A tryptophan sits on a strand of the bacterial TnsA endonuclease N-terminal domain-containing protein, flanked by a lysine and a threonine. Together with nearby strands, loops and the end of a helix, it forms the site for the nanobody variants compared here. All structures and outcomes are computed, so every verdict on binding is a prediction rather than a measurement.

Target sequence: MQVNTHYGDFGDPKKSPYSVERYDYNWELEHMKFLEKDKTVAKWTKNHGIEIPYVTESGNIRKYRPDFLVERIDGTKEIHEVKGRHLLENPDTLRKREAAENWCKRRGMRFVLVSKEKS

Starting nanobody: EVQLVESGGGVVQPGGSLRLSCAASGFSLRNYVNYWYRQAAGIERELIARILLNGKIQYVDSVKGRFTISRDNSENTMYLQMNSLRAEDTGLYYCAADTLSNINFLEPQYWGQGTLVTVSS

A model of the two together, with the target as the first chain:
Amino acid sequence: MQVNTHYGDFGDPKKSPYSVERYDYNWELEHMKFLEKDKTVAKWTKNHGIEIPYVTESGNIRKYRPDFLVERIDGTKEIHEVKGRHLLENPDTLRKREAAENWCKRRGMRFVLVSKEKS
Amino acid sequence: EVQLVESGGGVVQPGGSLRLSCAASGFSLRNYVNYWYRQAAGIERELIARILLNGKIQYVDSVKGRFTISRDNSENTMYLQMNSLRAEDTGLYYCAADTLSNINFLEPQYWGQGTLVTVSS
């Protein structure tokens, strides 16, 4: 399995509290561009500090950092996770997703999975 | 100085009603997202109701139909009317407020001290 990682900076985002946002994959850059154009998005960032505990398949407790924190113009908040479609059935991906959905539900937030195809 | 002060907590029998108030000073509630949270002993604080910036009201499923959030802008006060109370509604109830200008948009910017609600037979 090949992961196409593109380490880079998105400069001067108009809807981020930061002057630069870092992306690790081209899919994240695509999502940044989408969020910048979406009239219902007030703010977004990858630099949010959220760590969500989950239990791995082997029973260990680990923390995962979701991709995006997004705030809508009505004040609602969302976690967006950008993931390749081929990874959605991975056991740890499913455990992270369940943990993130529960984490969001307790806080009145939405969890949004942005599924991408390999190119 | 910005302040949120909850009141109206107390002891009530199952099936009873209670009305909580959250008085705000130093800012106007209508310009903020308004929240009620609750925290049972040993459990993480959970959102139960909110008023969004566009005025839309949302509830979690466990209180829907029993609790009503409202706001009086002239008194700068938010309310939570709690009906058909159950033992599992017992906890410390907090009001909170947040604005889009809050750079740390993970957590609400302002919190009250909490008011205790006990539902016991």

Numbering runs sequentially along each chain, without an antibody scheme. In the starting model, the nanobody's CDR3 loop lays Phe105 against that tryptophan, Trp44, while CDR2 meets the target around Asp74 and the framework reaches target Arg107. Each mutant is made from, and compared with, the best design so far, called the reference.

## Thr99Ser

Thr99, in the binder's CDR3, has no lasting contact with the target. The predicted effect of replacing it with serine is strongly positive, and this mutant becomes the reference. Ser99 only grazes target Lys43 and Glu71, and binder Arg50 stops packing against target Gly108. The contacts do not explain the gain, though losing a methyl group may let the loop settle more easily.

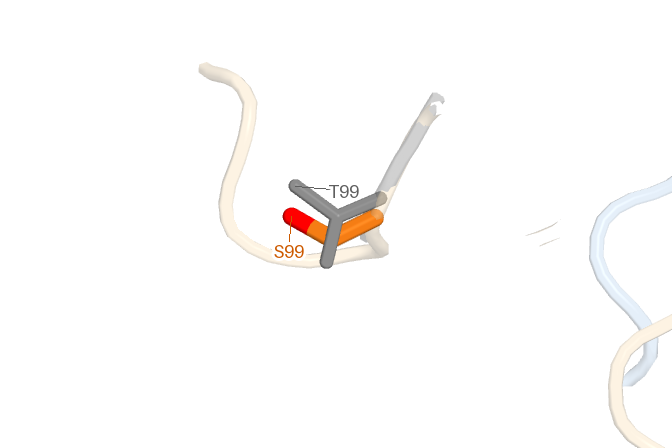
Thr99Ser, with the old side chain in gray and the new in orange; target residues, blue in other close-ups, are too distant to be drawn. Here and below, any dashes link polar atoms that lie close in one sampled model; only those that persist from model to model count as bonds in the text.

## Leu100Pro

Binder Leu100 rests against target Ala42, Glu71 and Ile73, and its backbone hydrogen-bonds to target Lys43. Proline here is predicted to be very damaging. The model finds no reliable placement for the mutant. Proline restricts the backbone and lacks an amide hydrogen, so it probably distorts this part of CDR3 as well as removing leucine's packing.

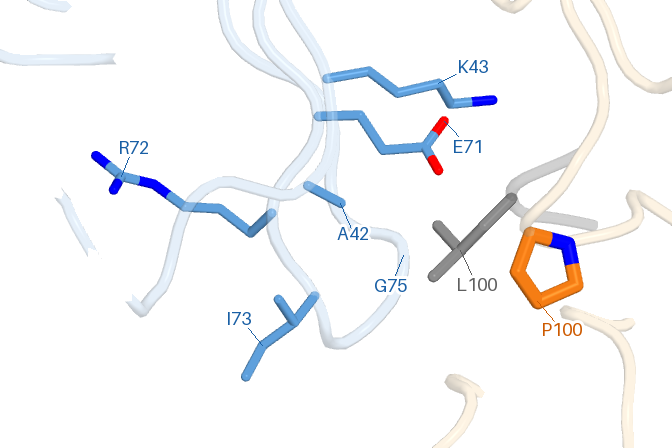
Leu100Pro beside target Ala42, Lys43, Glu71 and Ile73.

## Leu100Arg + Phe105Gln

This mutant changes the same leucine along with Phe105, whose ring lies among target Pro17, Lys43, Trp44, Thr45 and the strand from Leu69 to Glu71. The pair is predicted to be severely harmful. No dependable pose emerges. Trading hydrophobic side chains for polar ones likely costs packing, but the blame cannot be divided between them.

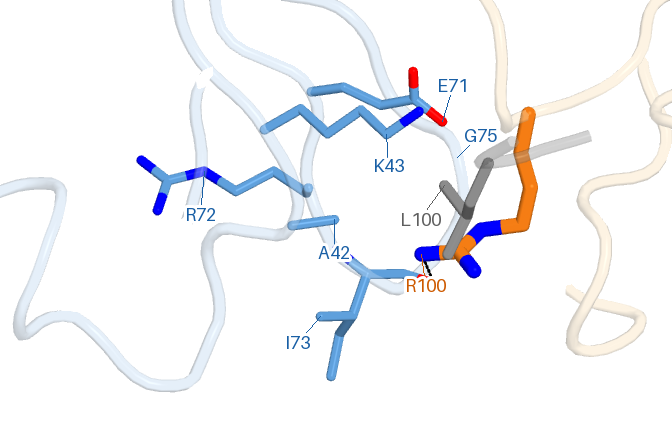
Leu100Arg near target Ala42, Lys43, Glu71 and Ile73.

## Arg50Lys + Asn54Gln

In CDR2, Arg50 hydrogen-bonds to the backbone of target Gly108, and Asn54 brushes target Asp74. Together, these substitutions have a negative predicted effect. Lys50 keeps the hydrogen bond, but Gln54 makes no stable contact. Binder Leu52 also loses target Thr76, and Phe105 loses target Val70, suggesting that conservative swaps can loosen packing elsewhere.

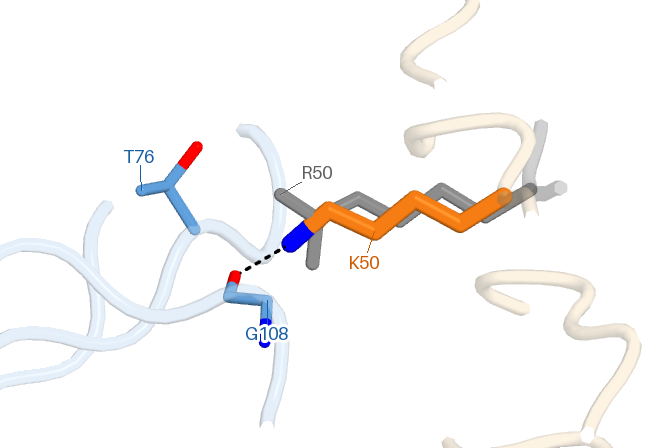
Arg50Lys with target Thr76 and Gly108.

## Leu53Tyr + Leu100Asn

Leu53 in CDR2 leans on target Asp74 and shares a backbone-to-backbone hydrogen bond with it, while Leu100 covers target Ala42, Glu71 and Ile73. The predicted effect is strongly negative. Tyr53 keeps leucine's contacts and adds target Gly75, whereas Asn100 retains only the backbone bond to target Lys43. Lost packing at position 100 is a plausible cause, although the tyrosine may contribute.

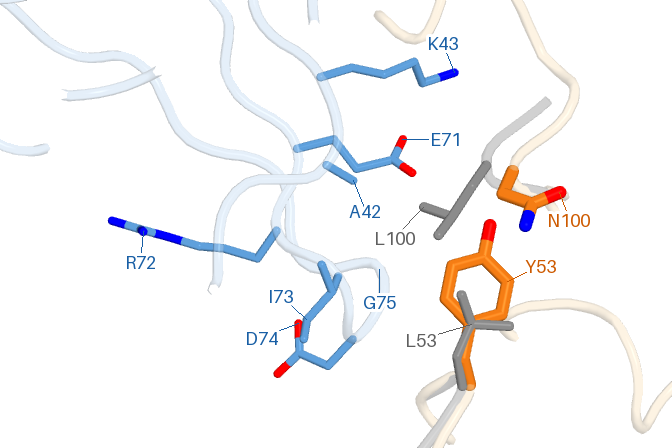
Leu53Tyr + Leu100Asn with target Ala42, Lys43 and the stretch from Glu71 to Gly75.

## Tyr35Ile + Ile103Asn

Both old residues make only glancing contact in the reference: Tyr35 of CDR1 with target Gly75 and Lys77, and Ile103 of CDR3 with target Pro17. The combination is predicted to be helpful, and both substitutions join Ser99 in the reference.

Asn103 sits against target Pro17 and hydrogen-bonds to target Lys43. Ile35 has no steady partner, and binder Phe105 loses target Val70. The new hydrogen bond may account for the gain, but so might an indirect effect of Ile35.

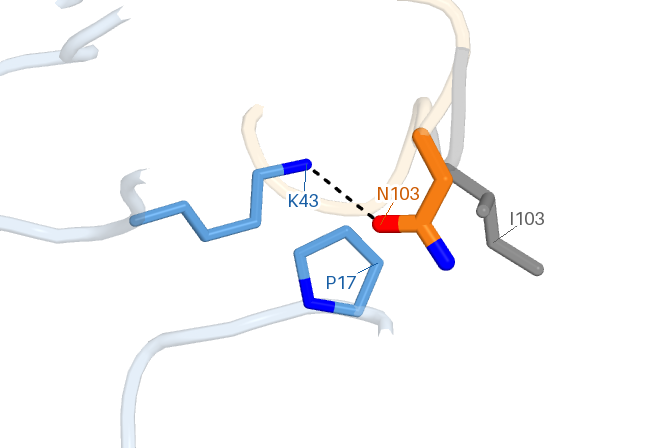
Ile103Asn beside target Pro17 and Lys43.

## Arg50Phe + Asp98Thr

Binder Arg50 bonds to the backbone of target Gly108. Asp98, in CDR3, forms a salt bridge with target Lys77 while lying near the like-charged target Glu71. Replacing both is predicted to be highly damaging, and the complex can no longer be modelled with confidence. Any relief from charge repulsion is presumably outweighed by giving up the salt bridge, the hydrogen bond or both.

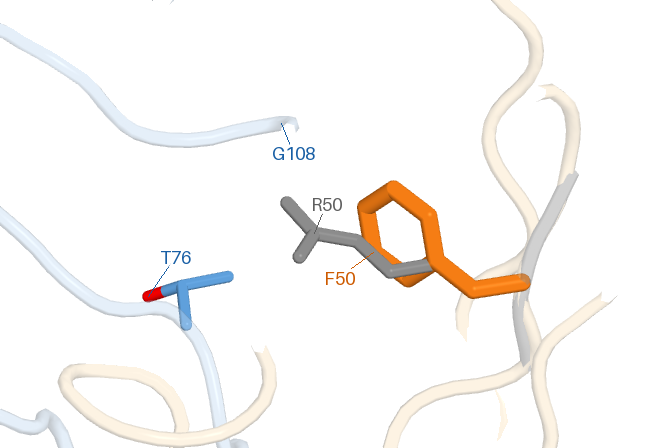
Arg50Phe, laid onto the earlier design's pose, near target Thr76 and Gly108.

## Leu106His

Leu106 in CDR3 makes a hydrophobic contact with Ile50, in a target loop. Histidine is predicted to be very harmful in this reference. It still reaches Ile50, but the nanobody shifts: binder Leu52, Leu100 and Asn103 lose their packing against target Thr76, Ile73 and Pro17, respectively. The cost seems to come from how this particular sequence rearranges around the new ring.

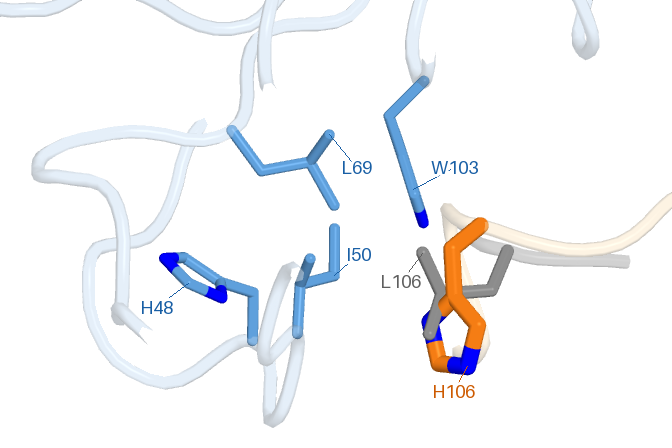
Leu106His among target His48, Ile50, Leu69 and Trp103.

## Asn54Asp + Gln109Leu

Binder Asn54 skims target Asp74, and Gln109 in CDR3 has no consistent target contact. The predicted effect is large and negative. The pose moves, putting Asp54 against target Tyr25 and Leu109 against target Thr56 and Arg62. Meanwhile, binder Val33 leaves target Gly75, Leu52 leaves target Asp74, and Asn103 loses its bond to target Lys43. Repulsion between the aspartates, or the new leucine's preference for another patch, could drive the move.

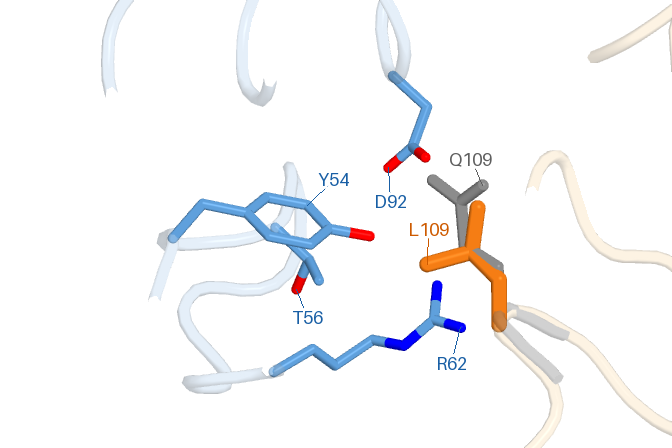
Gln109Leu, with the old binder laid onto the new pose, near target Tyr54, Thr56, Arg62 and Asp92.

## Leu53Val

Binder Leu53 holds target Asp74 through both packing and a backbone hydrogen bond. Valine is predicted to be severely damaging. It hardly reaches Asp74, and the hydrogen bond disappears. Binder Leu52 also loses that aspartate, Leu100 loses target Ala42, and framework Glu44 loses a salt bridge to target Arg106. A shorter side chain that branches next to the backbone apparently fits this target loop poorly.

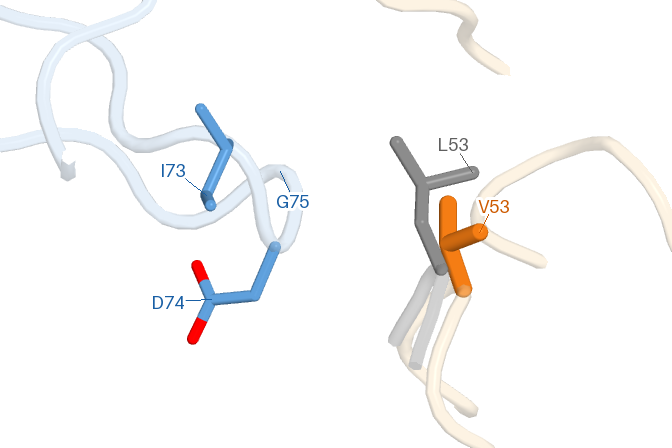
Leu53Val at target Ile73, Asp74 and Gly75.

## Phe105Met

In the reference, binder Phe105 contacts target Pro17, Lys43, Trp44, Thr45 and Leu69, and its backbone bonds to target Lys77. Methionine has a strongly negative predicted effect and leaves the pose uncertain. Since methionine is also hydrophobic, the result suggests that this patch needs the broad, rigid face of an aromatic ring.

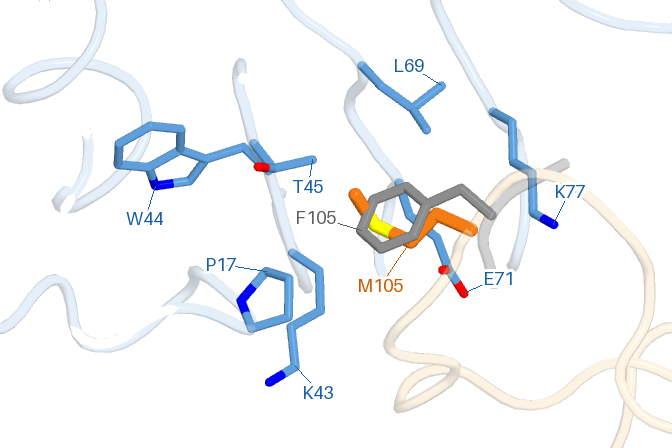
Phe105Met among target Pro17, Lys43, Trp44, Thr45 and Leu69.

## Leu53Phe + Glu107Met

Binder Leu53 lies against target Asp74, while Glu107 in CDR3 is just within reach of target Lys77. This pair is predicted to be harmful. Phe53 preserves the backbone bond and extends its packing to target Gly75, but Met107 finds no steady partner. Binder Val33 loses Gly75, and Leu100 loses target Ile73. The ring may displace its neighbor, or the negative charge near Lys77 may be missed.

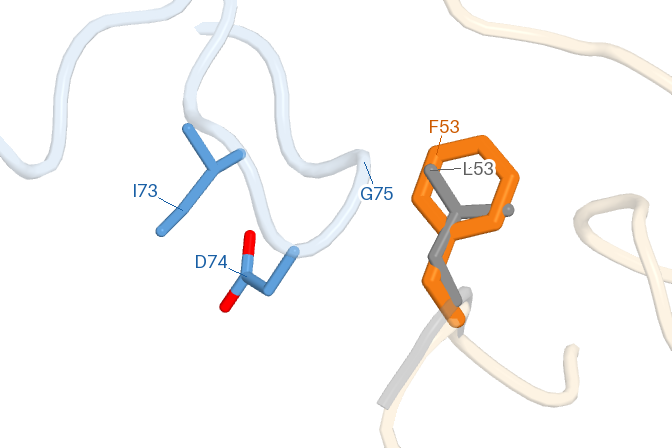
Leu53Phe next to target Ile73, Asp74 and Gly75.

## Arg50Gln + Leu53Thr

Binder Arg50 and Leu53 both hydrogen-bond to the target's backbone, at Gly108 and Asp74 respectively. Changing them together is predicted to be very harmful. Yet both bonds survive, Thr53 adds bonds to the backbone of target Ile73 and Asp74, and binder Asn54 settles against that aspartate. Binder Leu52 and Leu100, however, lose target Thr76 and Ala42, respectively. Extra hydrogen bonds may not repay lost packing, since polar groups must give up water to form them.

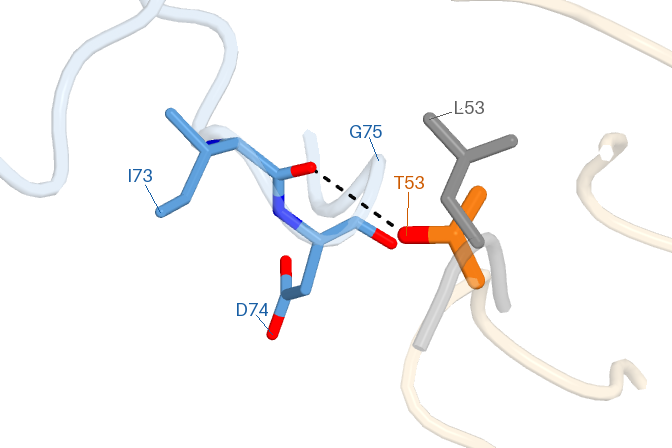
Leu53Thr with target Ile73, Asp74 and Gly75.

## Asn103Ile + Phe105Trp

Binder Asn103 touches target Pro17 and bonds to target Lys43, while Phe105 covers the patch around target Trp44. The two substitutions are predicted to be tolerated, with about no net change, so the reference stays. Trp105 keeps phenylalanine's contacts and adds target Val70, which fits a preference for aromatic rings. Ile103 has no stable contact, binder Leu100 loses target Ile73, and framework Leu47 loses a backbone bond to target Arg106. Gains and losses may cancel.

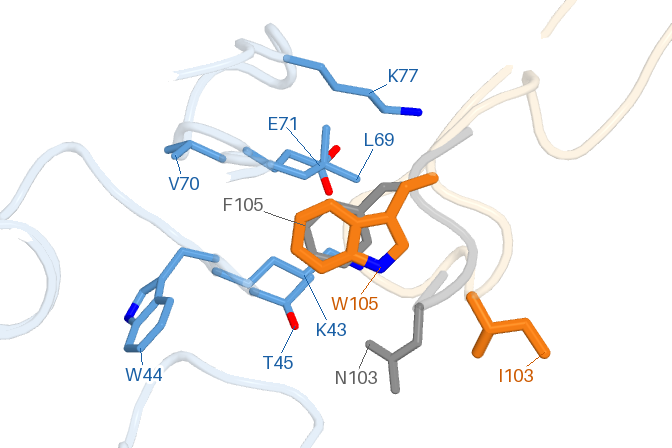
Asn103Ile + Phe105Trp with target Lys43, Trp44, Thr45, Leu69 and Val70.

## Gln58Asn + Ser101Trp

Gln58 in CDR2 lightly touches target Thr76, as Ser101 in CDR3 does target Lys43. The predicted effect of this mutant is negative. Asn58 loses its contact, Trp101 still only grazes Lys43, and binder Asn103 stops packing against target Pro17. The tryptophan's bulk may disturb the loop while adding little interface, though neither substitution is tested alone.

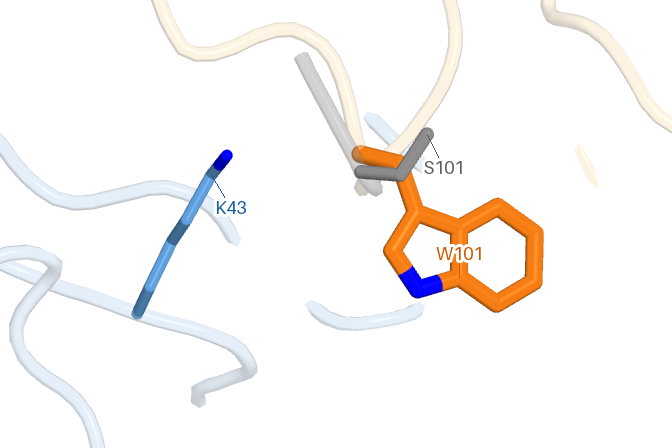
Ser101Trp near target Lys43.

## Leu52Tyr

Leu52 in CDR2 nestles against target Asp74 and Thr76. Tyrosine is predicted to be highly damaging, and no convincing arrangement of the complex results. A likely reason is that the longer, rigid side chain has too little room against this turn of the target.

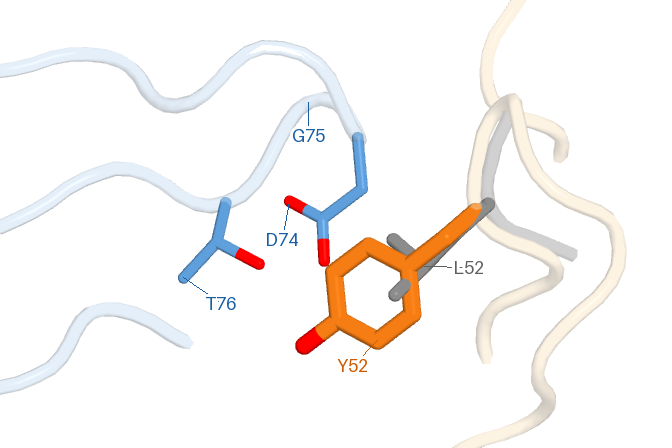
Leu52Tyr beside target Asp74, Gly75 and Thr76.

## Asn103Ile + Leu106His

Binder Asn103 contacts target Pro17 and Lys43, and Leu106 rests on target Ile50. Together the substitutions are predicted to be advantageous, and the mutant becomes the reference. Ile103 packs against Pro17, while His106 keeps Ile50 and adds a hydrogen bond to the backbone of target His48. Binder Phe105 regains target Val70, although Leu100 loses target Ile73.

This mutant differs from the poorly rated Leu106His single mutant only at position 103. Isoleucine there may let CDR3 sit so that the histidine can make its bond.

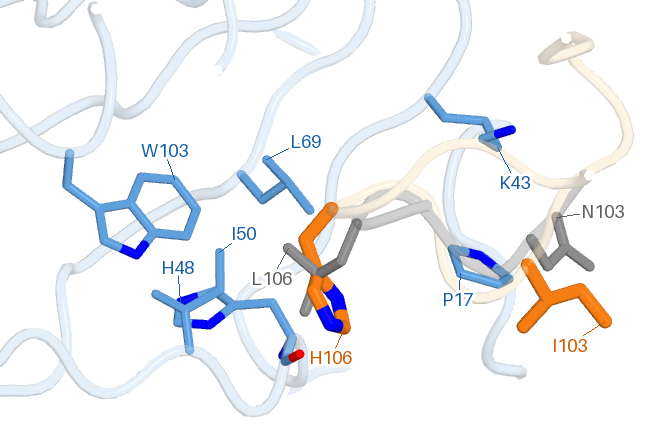
Asn103Ile + Leu106His with target Pro17, Lys43, His48 and Ile50.

## What this target wants

The best design overall is the start with Tyr35Ile + Thr99Ser + Leu106His, position 103 having returned to isoleucine. Its interface is modelled with confidence, and its predicted binding is far better than the start's.

Final nanobody: EVQLVESGGGVVQPGGSLRLSCAASGFSLRNYVNIWYRQAAGIERELIARILLNGKIQYVDSVKGRFTISRDNSENTMYLQMNSLRAEDTGLYYCAADSLSNINFHEPQYWGQGTLVTVSS

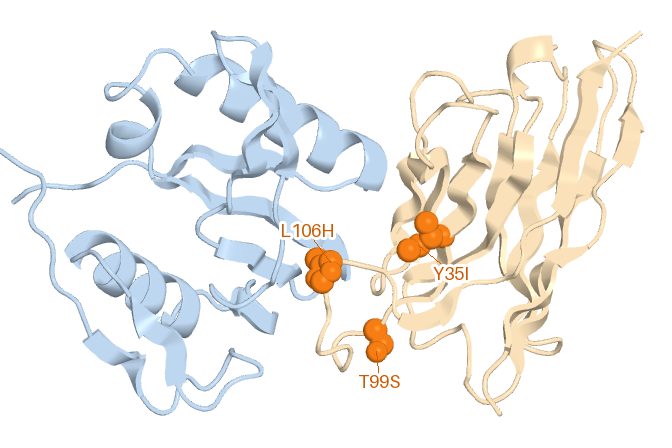
The whole final complex, with the target in pale blue, the binder in pale orange and the side chains that differ from the start as orange spheres.

In CDR3, the predictions favor an aromatic residue at 105 against the target's Trp44 patch, leucine at 100 over target Ala42 and Glu71, and serine rather than threonine at 99. Histidine at 106 is favored alongside Ile103 but strongly disfavored alongside Asn103, so these positions are best chosen together.

In CDR2, they favor leucines at 52 and 53 against the target's turn from Asp74 to Thr76. The best design also keeps binder Arg50 bonded to target Gly108, Asp98 paired with target Lys77, and framework Glu44 and Leu47 on the target helix, although none of these is varied alone.

The predictions argue against proline at binder position 100, methionine at 105, tyrosine at 52 and valine at 53. Less directly, the double mutants count against polar side chains at 100 or 105, and against new contacts that come at the expense of the existing packing.